Scientist: The target is an ArsR family transcriptional regulator from a Nitrososphaeria archaeon: MKSLMSLSRGRRKILETLAKFGEANISKIIRHTSLNYKVVNVYLKEMESLGLVKERKFGRVRMFRLYDSETLMRMLYNST

The starting nanobody, numbered sequentially along its chain, is: EVQLVESGGGLVQAGGSLRLSCVASGIISSNNILAWYRQPPGNERDWVATIWGSFIRYADSVKGRFTVSRDNAKNTLYLQMNSLEPEDTATYYCWDLDADIWGQGTLVTVSS

Backbone model:
Amino acid sequence: MKSLMSLSRGRRKILETLAKFGEANISKIIRHTSLNYKVVNVYLKEMESLGLVKERKFGRVRMFRLYDSETLMRMLYNST
Amino acid sequence: EVQLVESGGGLVQAGGSLRLSCVASGIISSNNILAWYRQPPGNERDWVATIWGSFIRYADSVKGRFTVSRDNAKNTLYLQMNSLEPEDTATYYCWDLDADIWGQGTLVTVSS
């Protein structure tokens, strides 16, 4: 059984990765979060449905970015 | 274990207002990602709004009419619904992304 903190940390790591790089594909997210593909894909779909993340396609590559980078960056780096 | 309880639903005339509450049994911090969803009769749940600290996002269908807010001291998430229309009829649920839990819902019926 996964802990609530572990699950929350994974989602936050994805958001932090996108904040750091501006835009990233799934491979880059996996590399920087140490989460597997299935987890990253599920979390990205959740975050897109919540209006946190937006997907764009560049050819065959799925690119992801924060919906409002300025506000979300403030939340990630000024949160307590 | 965190539990969420929605309340404040009811029958309201079109053009009216309601304020929904979602009370958490655990501590809600500004770092929790919380959302409102709604499920119209016979349909799937639709996203309504998300709040994460100062980050707030609304579905296009409710922008300008609904306002999400929270009171950390009371561990409560609010949804102020103004200018209600019959299409807003649904069971409204709150959701804590980090805990992946849902409340039991509160029914809002908007009559024409």
């Amino acid at each position: 059984m996964k802990s609530l903190m572990s699950l929350s940390r994974g989602r936050r790591k994805i958001l932090e990765t996108l904040a750091k790089f501006g835009e990233a594909n799934i491979s880059k997210i996996i590399r920087h979060t140490s989460l597997n593909y299935k987890v990253v894909n599920v979390y990205l779909k959740e975050m897109e449905s919540l209006g946190l993340v937006k997907e764009r396609k560049f050819g065959r590559v799925r690119m992801f970015r924060l919906y409002d980078s300025e506000t979300l960056m403030r939340m990630l780096y000024n949160s307590t | 274990e965190v539990q969420l309880v929605e309340s404040g639903g009811g029958l309201v005339q079109a053009g009216g207002s309601l304020r929904l509450s979602c009370v958490a049994s655990g501590i809600i911090s500004s770092n929790n990602i919380l959302a409102w969803y709604r499920q119209p009769p016979g349909n799937e749940r639709d996203w309504v709004a998300t709040i994460w600290g100062s980050f707030i996002r609304y579905a296009d269908s409710v922008k300008g009419r609904f306002t999400v807010s929270r009171d950390n001291a009371k561990n409560t998430l609010y949804l102020q619904m103004n200018s209600l229309e019959p299409e807003d009829t649904a069971t409204y649920y709150c959701w804590d992304l980090d805990a992946d839990i849902w409340g039991q819902g509160t029914l809002v019926t908007v009559s024409s």

Colleague: All structures and binding effects here are computed by a model, not measured.

Scientist: What happens with the binder's Gly53 to Arg and Arg57 to Lys, both in CDR2?

Colleague: The variant ranks worse than the start, which remains the reference. Gly53 grazes the target's Met75, and Arg57 rests against its Tyr67. The variant cannot be placed reliably, so the new contacts are unknown, and neither substitution can be singled out.

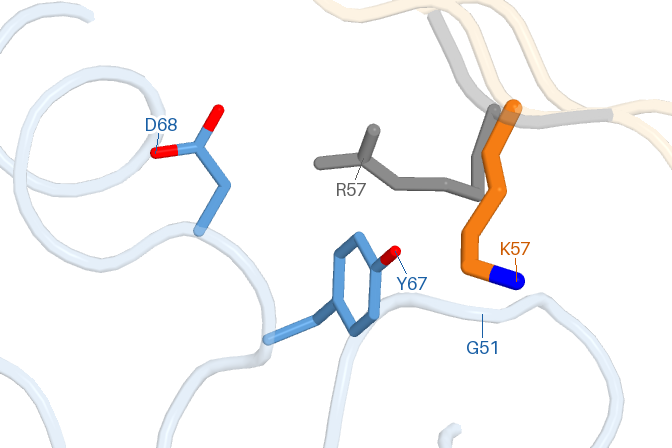
Arg57 to Lys near the target's Gly51, Tyr67 and Asp68, with the old side chain gray, the new one orange and target residues blue. Dashes in these pictures mark polar contacts in a single prediction; a bond that most other predictions lack is treated as absent in the text.

Scientist: And Asn31 to Leu, in CDR1?

Colleague: It is predicted to impair binding. Asn31 touches the target's Ser79, and its backbone hydrogen-bonds to the target's Arg12. Leucine leaves the binding mode uncertain; perhaps a hydrophobic side chain suits these polar neighbors poorly.

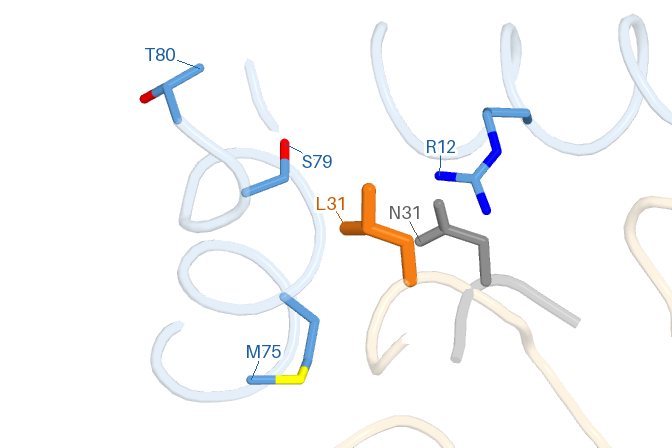
Asn31 to Leu, with the target's Arg12, Met75 and Ser79.

Scientist: What about Leu97 to Val, in CDR3?

Colleague: Predicted affinity rises sharply, and this becomes the reference. Leucine contacts the target's Arg11, Glu46 and Leu50, while valine keeps only Leu50. The binder's Trp52 gains the target's Arg12 and Leu52, and Asn31 bonds to the backbone of its Met75, though Phe55 loses its Asp68. The shorter side chain may let the other loops settle better.

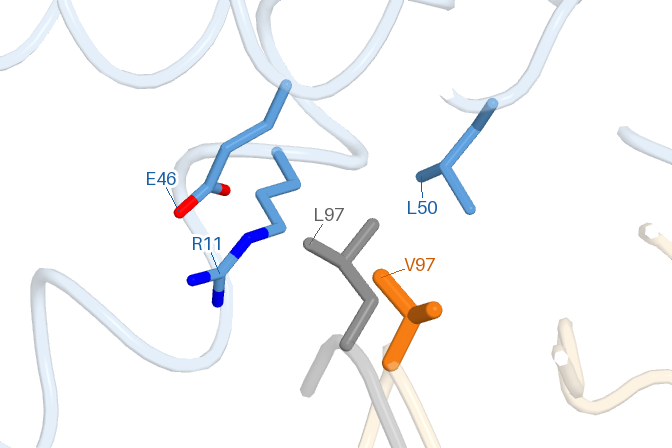
Leu97 to Val, with the target's Arg11, Glu46 and Leu50.

Scientist: With Val97 in place, how does Asp100 to Glu in CDR3 fare?

Colleague: The modelled interface deteriorates greatly. Both acids form a salt bridge with the target's Arg11, and glutamate also lies against Arg11 and Leu7. However, the binder's Asn31 loses both hydrogen bonds, and its Ile33 leaves the target's Leu52. In this setting, the longer acid may displace CDR1.

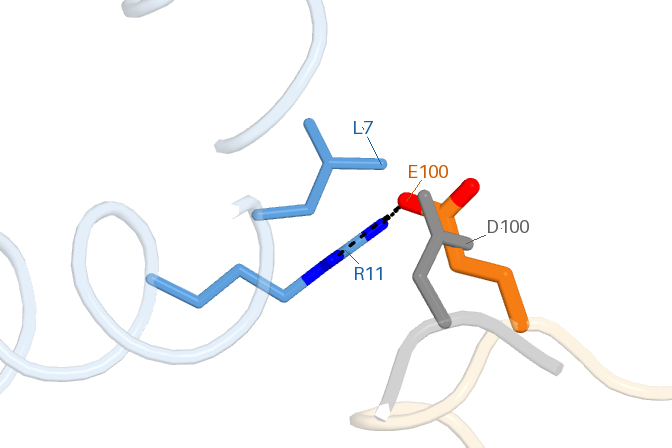
Asp100 to Glu, with the target's Leu7 and Arg11.

Scientist: Suppose Trp95 to Arg comes with Asp100 to Pro, both in CDR3.

Colleague: That variant ranks far worse. It removes an aromatic ring lying against the target's Glu46 and Leu50, along with the acid paired with its Arg11. Either loss could matter, and no dependable arrangement emerges to show what replaces them.

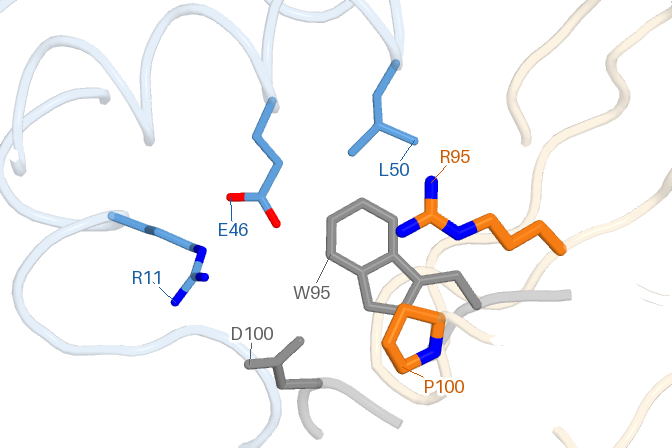
Trp95 to Arg and Asp100 to Pro, with the target's Arg11, Glu46 and Leu50.

Scientist: And Arg57 to Lys together with Val97 to Leu?

Colleague: Predicted affinity falls. Lysine still touches the target's Tyr67 and Gly51, but lacks the hydrogen bond arginine makes to the Gly51 backbone in this reference. Leu97 contacts the target's Arg11 instead of its Leu50. Undoing the valine substitution plausibly costs something, though lysine may contribute.

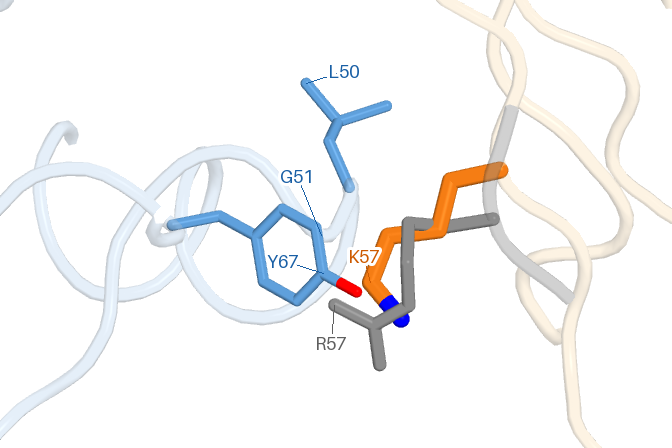
Arg57 to Lys, with the target's Leu50, Gly51 and Tyr67.

Scientist: What does Asp98 to Asn do in CDR3?

Colleague: It ranks about the same, so the reference stays. Aspartate's salt bridge to the target's Arg12 disappears. The neutral amide instead hydrogen-bonds to the backbone of the target's Met5 and nestles against Met5, Ser6 and Leu7. The exchange appears roughly even.

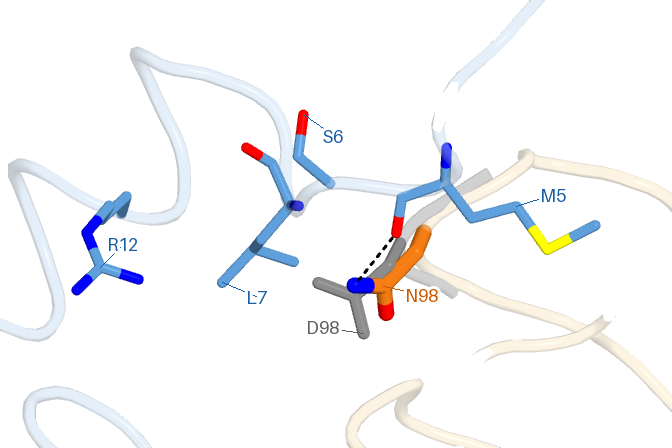
Asp98 to Asn, with the target's Met5, Ser6, Leu7 and Arg12.

Scientist: How about Asp100 to Phe?

Colleague: It is computed to be highly unfavorable. A bulky, uncharged ring cannot replace the salt bridge to the target's Arg11. That is a likely cause, although the variant's placement is too uncertain to inspect.

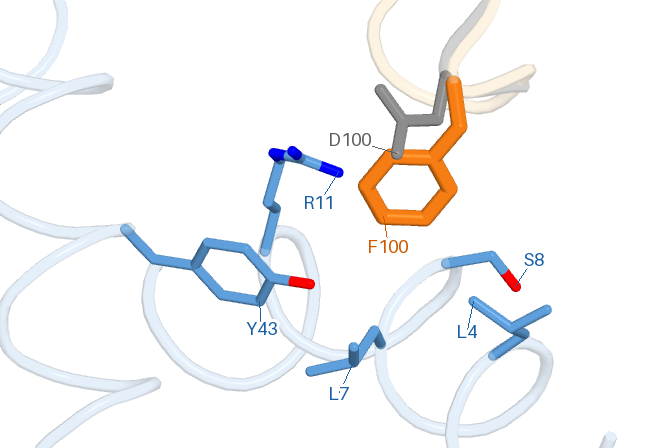
Asp100 to Phe laid onto the earlier design's pose, with the target's Leu7, Arg11 and Tyr43.

Scientist: Take Ile33 to Val in CDR1, with Arg57 to Lys.

Colleague: The modelled interface deteriorates. Isoleucine sits against the target's Leu52, which the shorter valine only brushes. Lys57 again lacks the hydrogen bond to the target's Gly51 backbone. Every variant carrying Lys57 ranks worse, but each has a second substitution, so lysine's own effect is unresolved.

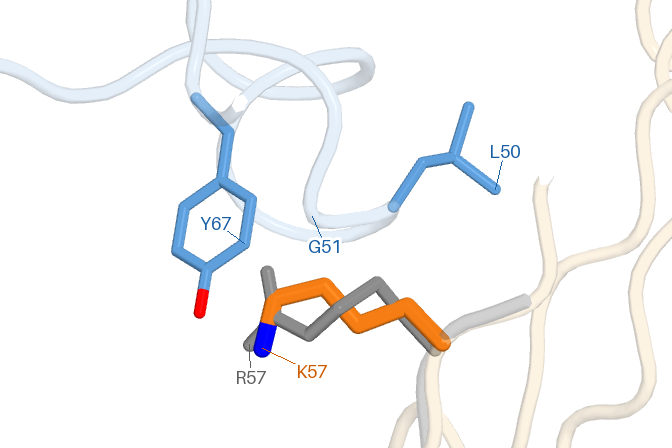
Arg57 to Lys, with the target's Leu50, Gly51 and Tyr67.

Scientist: And Trp52 to Gln, in CDR2?

Colleague: Predicted affinity drops steeply. Tryptophan spans the target's Leu15, Leu52, Leu72, Met75 and Leu76, and also touches its Arg12. Glutamine yields no clear binding mode, presumably because a smaller, polar side chain cannot cover that hydrophobic patch.

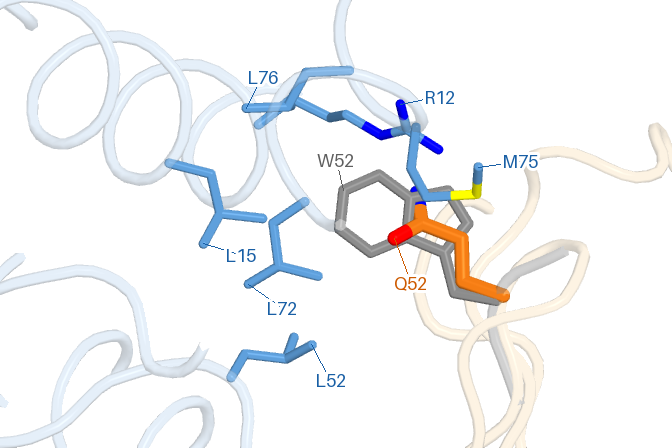
Trp52 to Gln laid onto the earlier design's pose, with the target's Leu15, Leu52, Leu72, Met75 and Leu76.

Scientist: What of Gly53 to Lys on its own?

Colleague: This ranks far worse. Glycine hardly meets the target's Met75, so lost contact explains little, and the lysine variant has no trustworthy pose. As with arginine earlier, a long, positive side chain may not fit, or the loop may need glycine's flexibility.

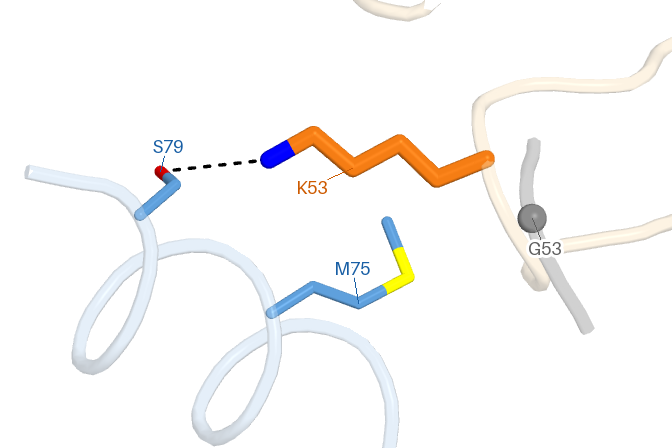
Gly53 to Lys, with the target's Met75 and Ser79.

Scientist: Now Ile28 to Asn in CDR1, combined with Asp98 to Asn?

Colleague: The modelled interface improves, making this the reference. Ile28 has no persistent contact, whereas Asn28 touches the target's Leu4 and forms a backbone-to-backbone hydrogen bond with its Ser3. Asn98 again trades the target's Arg12 for Met5, Ser6 and Leu7. Since Asn98 alone is neutral, the gain probably comes from Asn28 or from the pair holding the target's N-terminal stretch together.

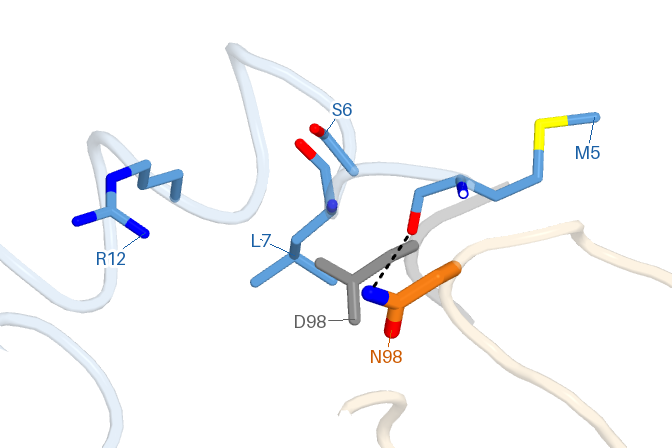
Asp98 to Asn, with the target's Met5, Ser6, Leu7 and Arg12.

Scientist: From there, what does the binder's Thr50 to Ile do in CDR2?

Colleague: It is predicted to impair binding severely. Threonine hydrogen-bonds to the backbone of the target's Leu50. Isoleucine is similarly branched but has no hydroxyl, which may be why the variant finds no convincing placement.

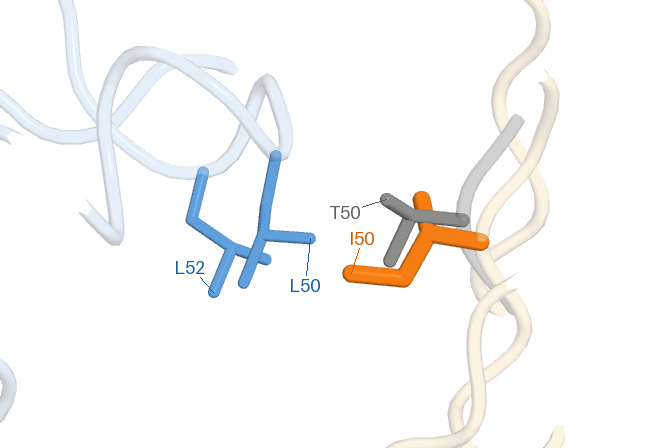
The binder's Thr50 to Ile, with the target's Leu50 and Leu52.

Scientist: And Ser54 to Leu, in the same loop?

Colleague: Predicted affinity is essentially unchanged, and the reference keeps serine. Its hydrogen bond to the target's Arg74 gives way to glancing contacts with Thr71, Arg74 and Met75. That bond seems dispensable.

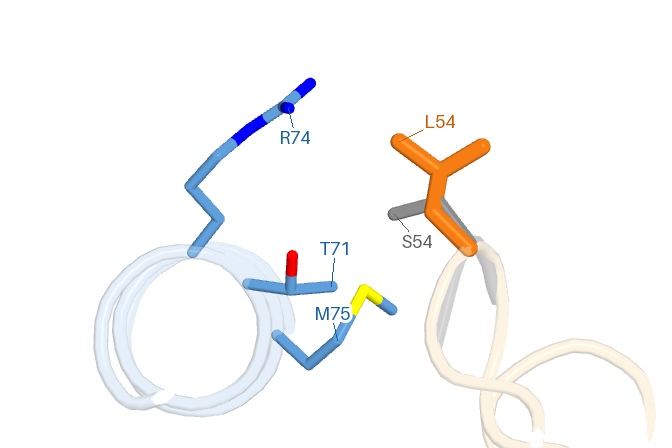
Ser54 to Leu, with the target's Thr71, Arg74 and Met75.

Scientist: What about Gly26 to Ala with Asn28 to Phe, both in CDR1?

Colleague: The pair is computed to be unfavorable. Gly26 and Asn28 each bond to the target's Ser3, backbone to backbone, and neither replacement keeps a lasting contact. Glycine and asparagine readily adopt unusual backbone angles, so either substitution might disturb the loop's shape.

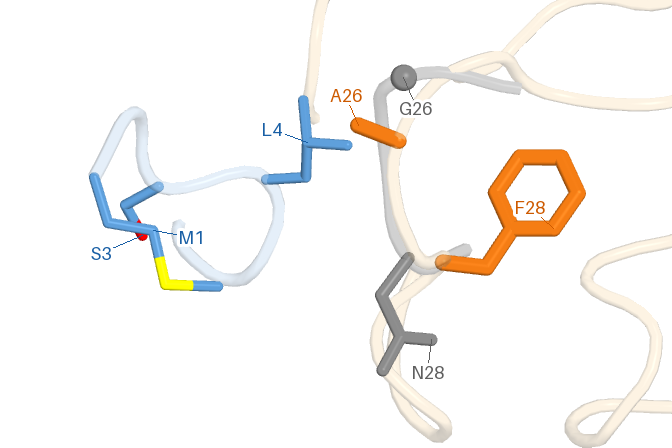
Asn28 to Phe and Gly26 to Ala, with the target's Met1, Ser3 and Leu4.

Scientist: And Gly26 to Thr with Val97 to Ile?

Colleague: The variant ranks much worse. Thr26 loses the bond to the target's Ser3, and Asn28 lets go of Ser3 and Leu4. Ile97 extends beyond the target's Leu50 to its Arg11 and Glu46, as the original leucine does. A released CDR1 and extra bulk in CDR3 could both contribute.

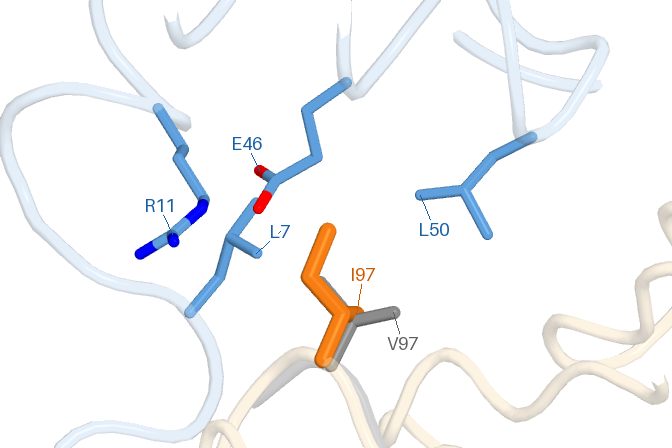
Val97 to Ile, with the target's Arg11, Glu46 and Leu50.

Scientist: How does Gly26 to Lys fare alone?

Colleague: Predicted affinity falls. Lysine makes no stable contact, and the unchanged Asn28 again loses the target's Ser3 and Leu4. All three replacements of Gly26 lose the Ser3 bond, suggesting that this loop conformation depends on glycine.

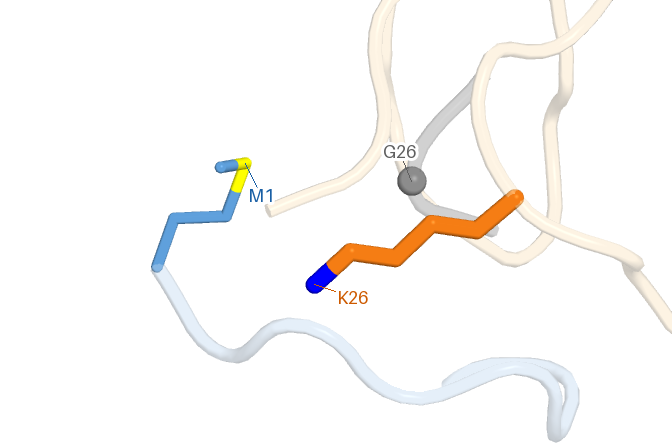
Gly26 to Lys, with the target's Met1.

Scientist: What does Asp100 to Glu do in the reference carrying Asn28 and Asn98?

Colleague: Here it ranks better and becomes the reference. Asp100 no longer has a consistent contact in this background, while glutamate reaches the target's Arg11 and forms a salt bridge. The binder's Val97 also gains Arg11, although Trp95 loses the target's Glu46 and Leu50. The extra length apparently restores a missing pairing, whereas earlier aspartate already supplied it.

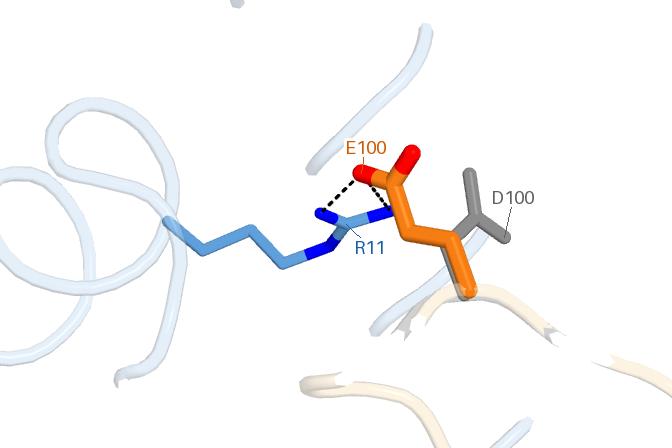
Asp100 to Glu, with the target's Arg11.

Scientist: Which design comes out best overall?

Colleague: That one, which ranks far better than the start and has a confidently predicted interface. It carries Ile28 to Asn, Leu97 to Val, Asp98 to Asn and Asp100 to Glu: EVQLVESGGGLVQAGGSLRLSCVASGINSSNNILAWYRQPPGNERDWVATIWGSFIRYADSVKGRFTVSRDNAKNTLYLQMNSLEPEDTATYYCWDVNAEIWGQGTLVTVSS

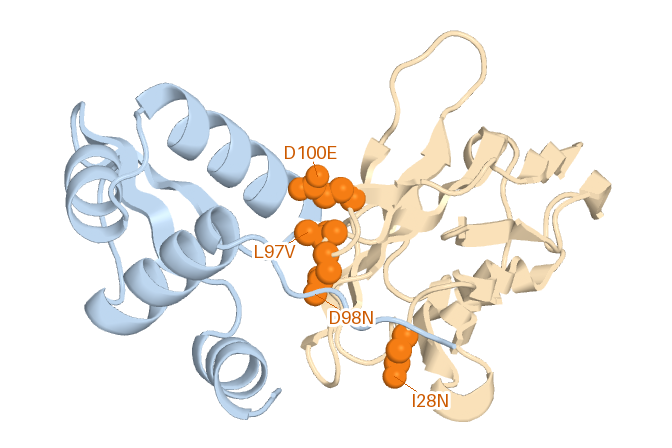
The whole final complex, with the target pale blue, the binder pale orange and side chains that differ from the start as orange spheres.

Scientist: So what does this target want from a binder?

Colleague: The predictions favor a large aromatic at binder position 52, covering the target's Leu15, Leu72, Met75 and Leu76, with Phe55 alongside on its Leu52, Tyr67 and Leu72. Around the target's Leu50, they favor a hydroxyl at binder position 50 for the backbone and a compact valine at 97, supported by the framework's Tyr37 and Trp47.

For the target's N-terminal stretch, they favor the binder's Gly26, Asn28 and Asn98, which hydrogen-bond to its backbone. The target's Arg11 calls for an acid at binder position 100, with the preferred length depending on the surrounding design: glutamate once both asparagines are present.

Binder position 54 tolerates serine or leucine, and keeping Arg57 is the cautious choice. The predictions argue against replacing Gly26, putting a long basic residue at 53 or leucine at 31, enlarging Val97, and giving up the ring at 52, the hydroxyl at 50 or the charge at 100.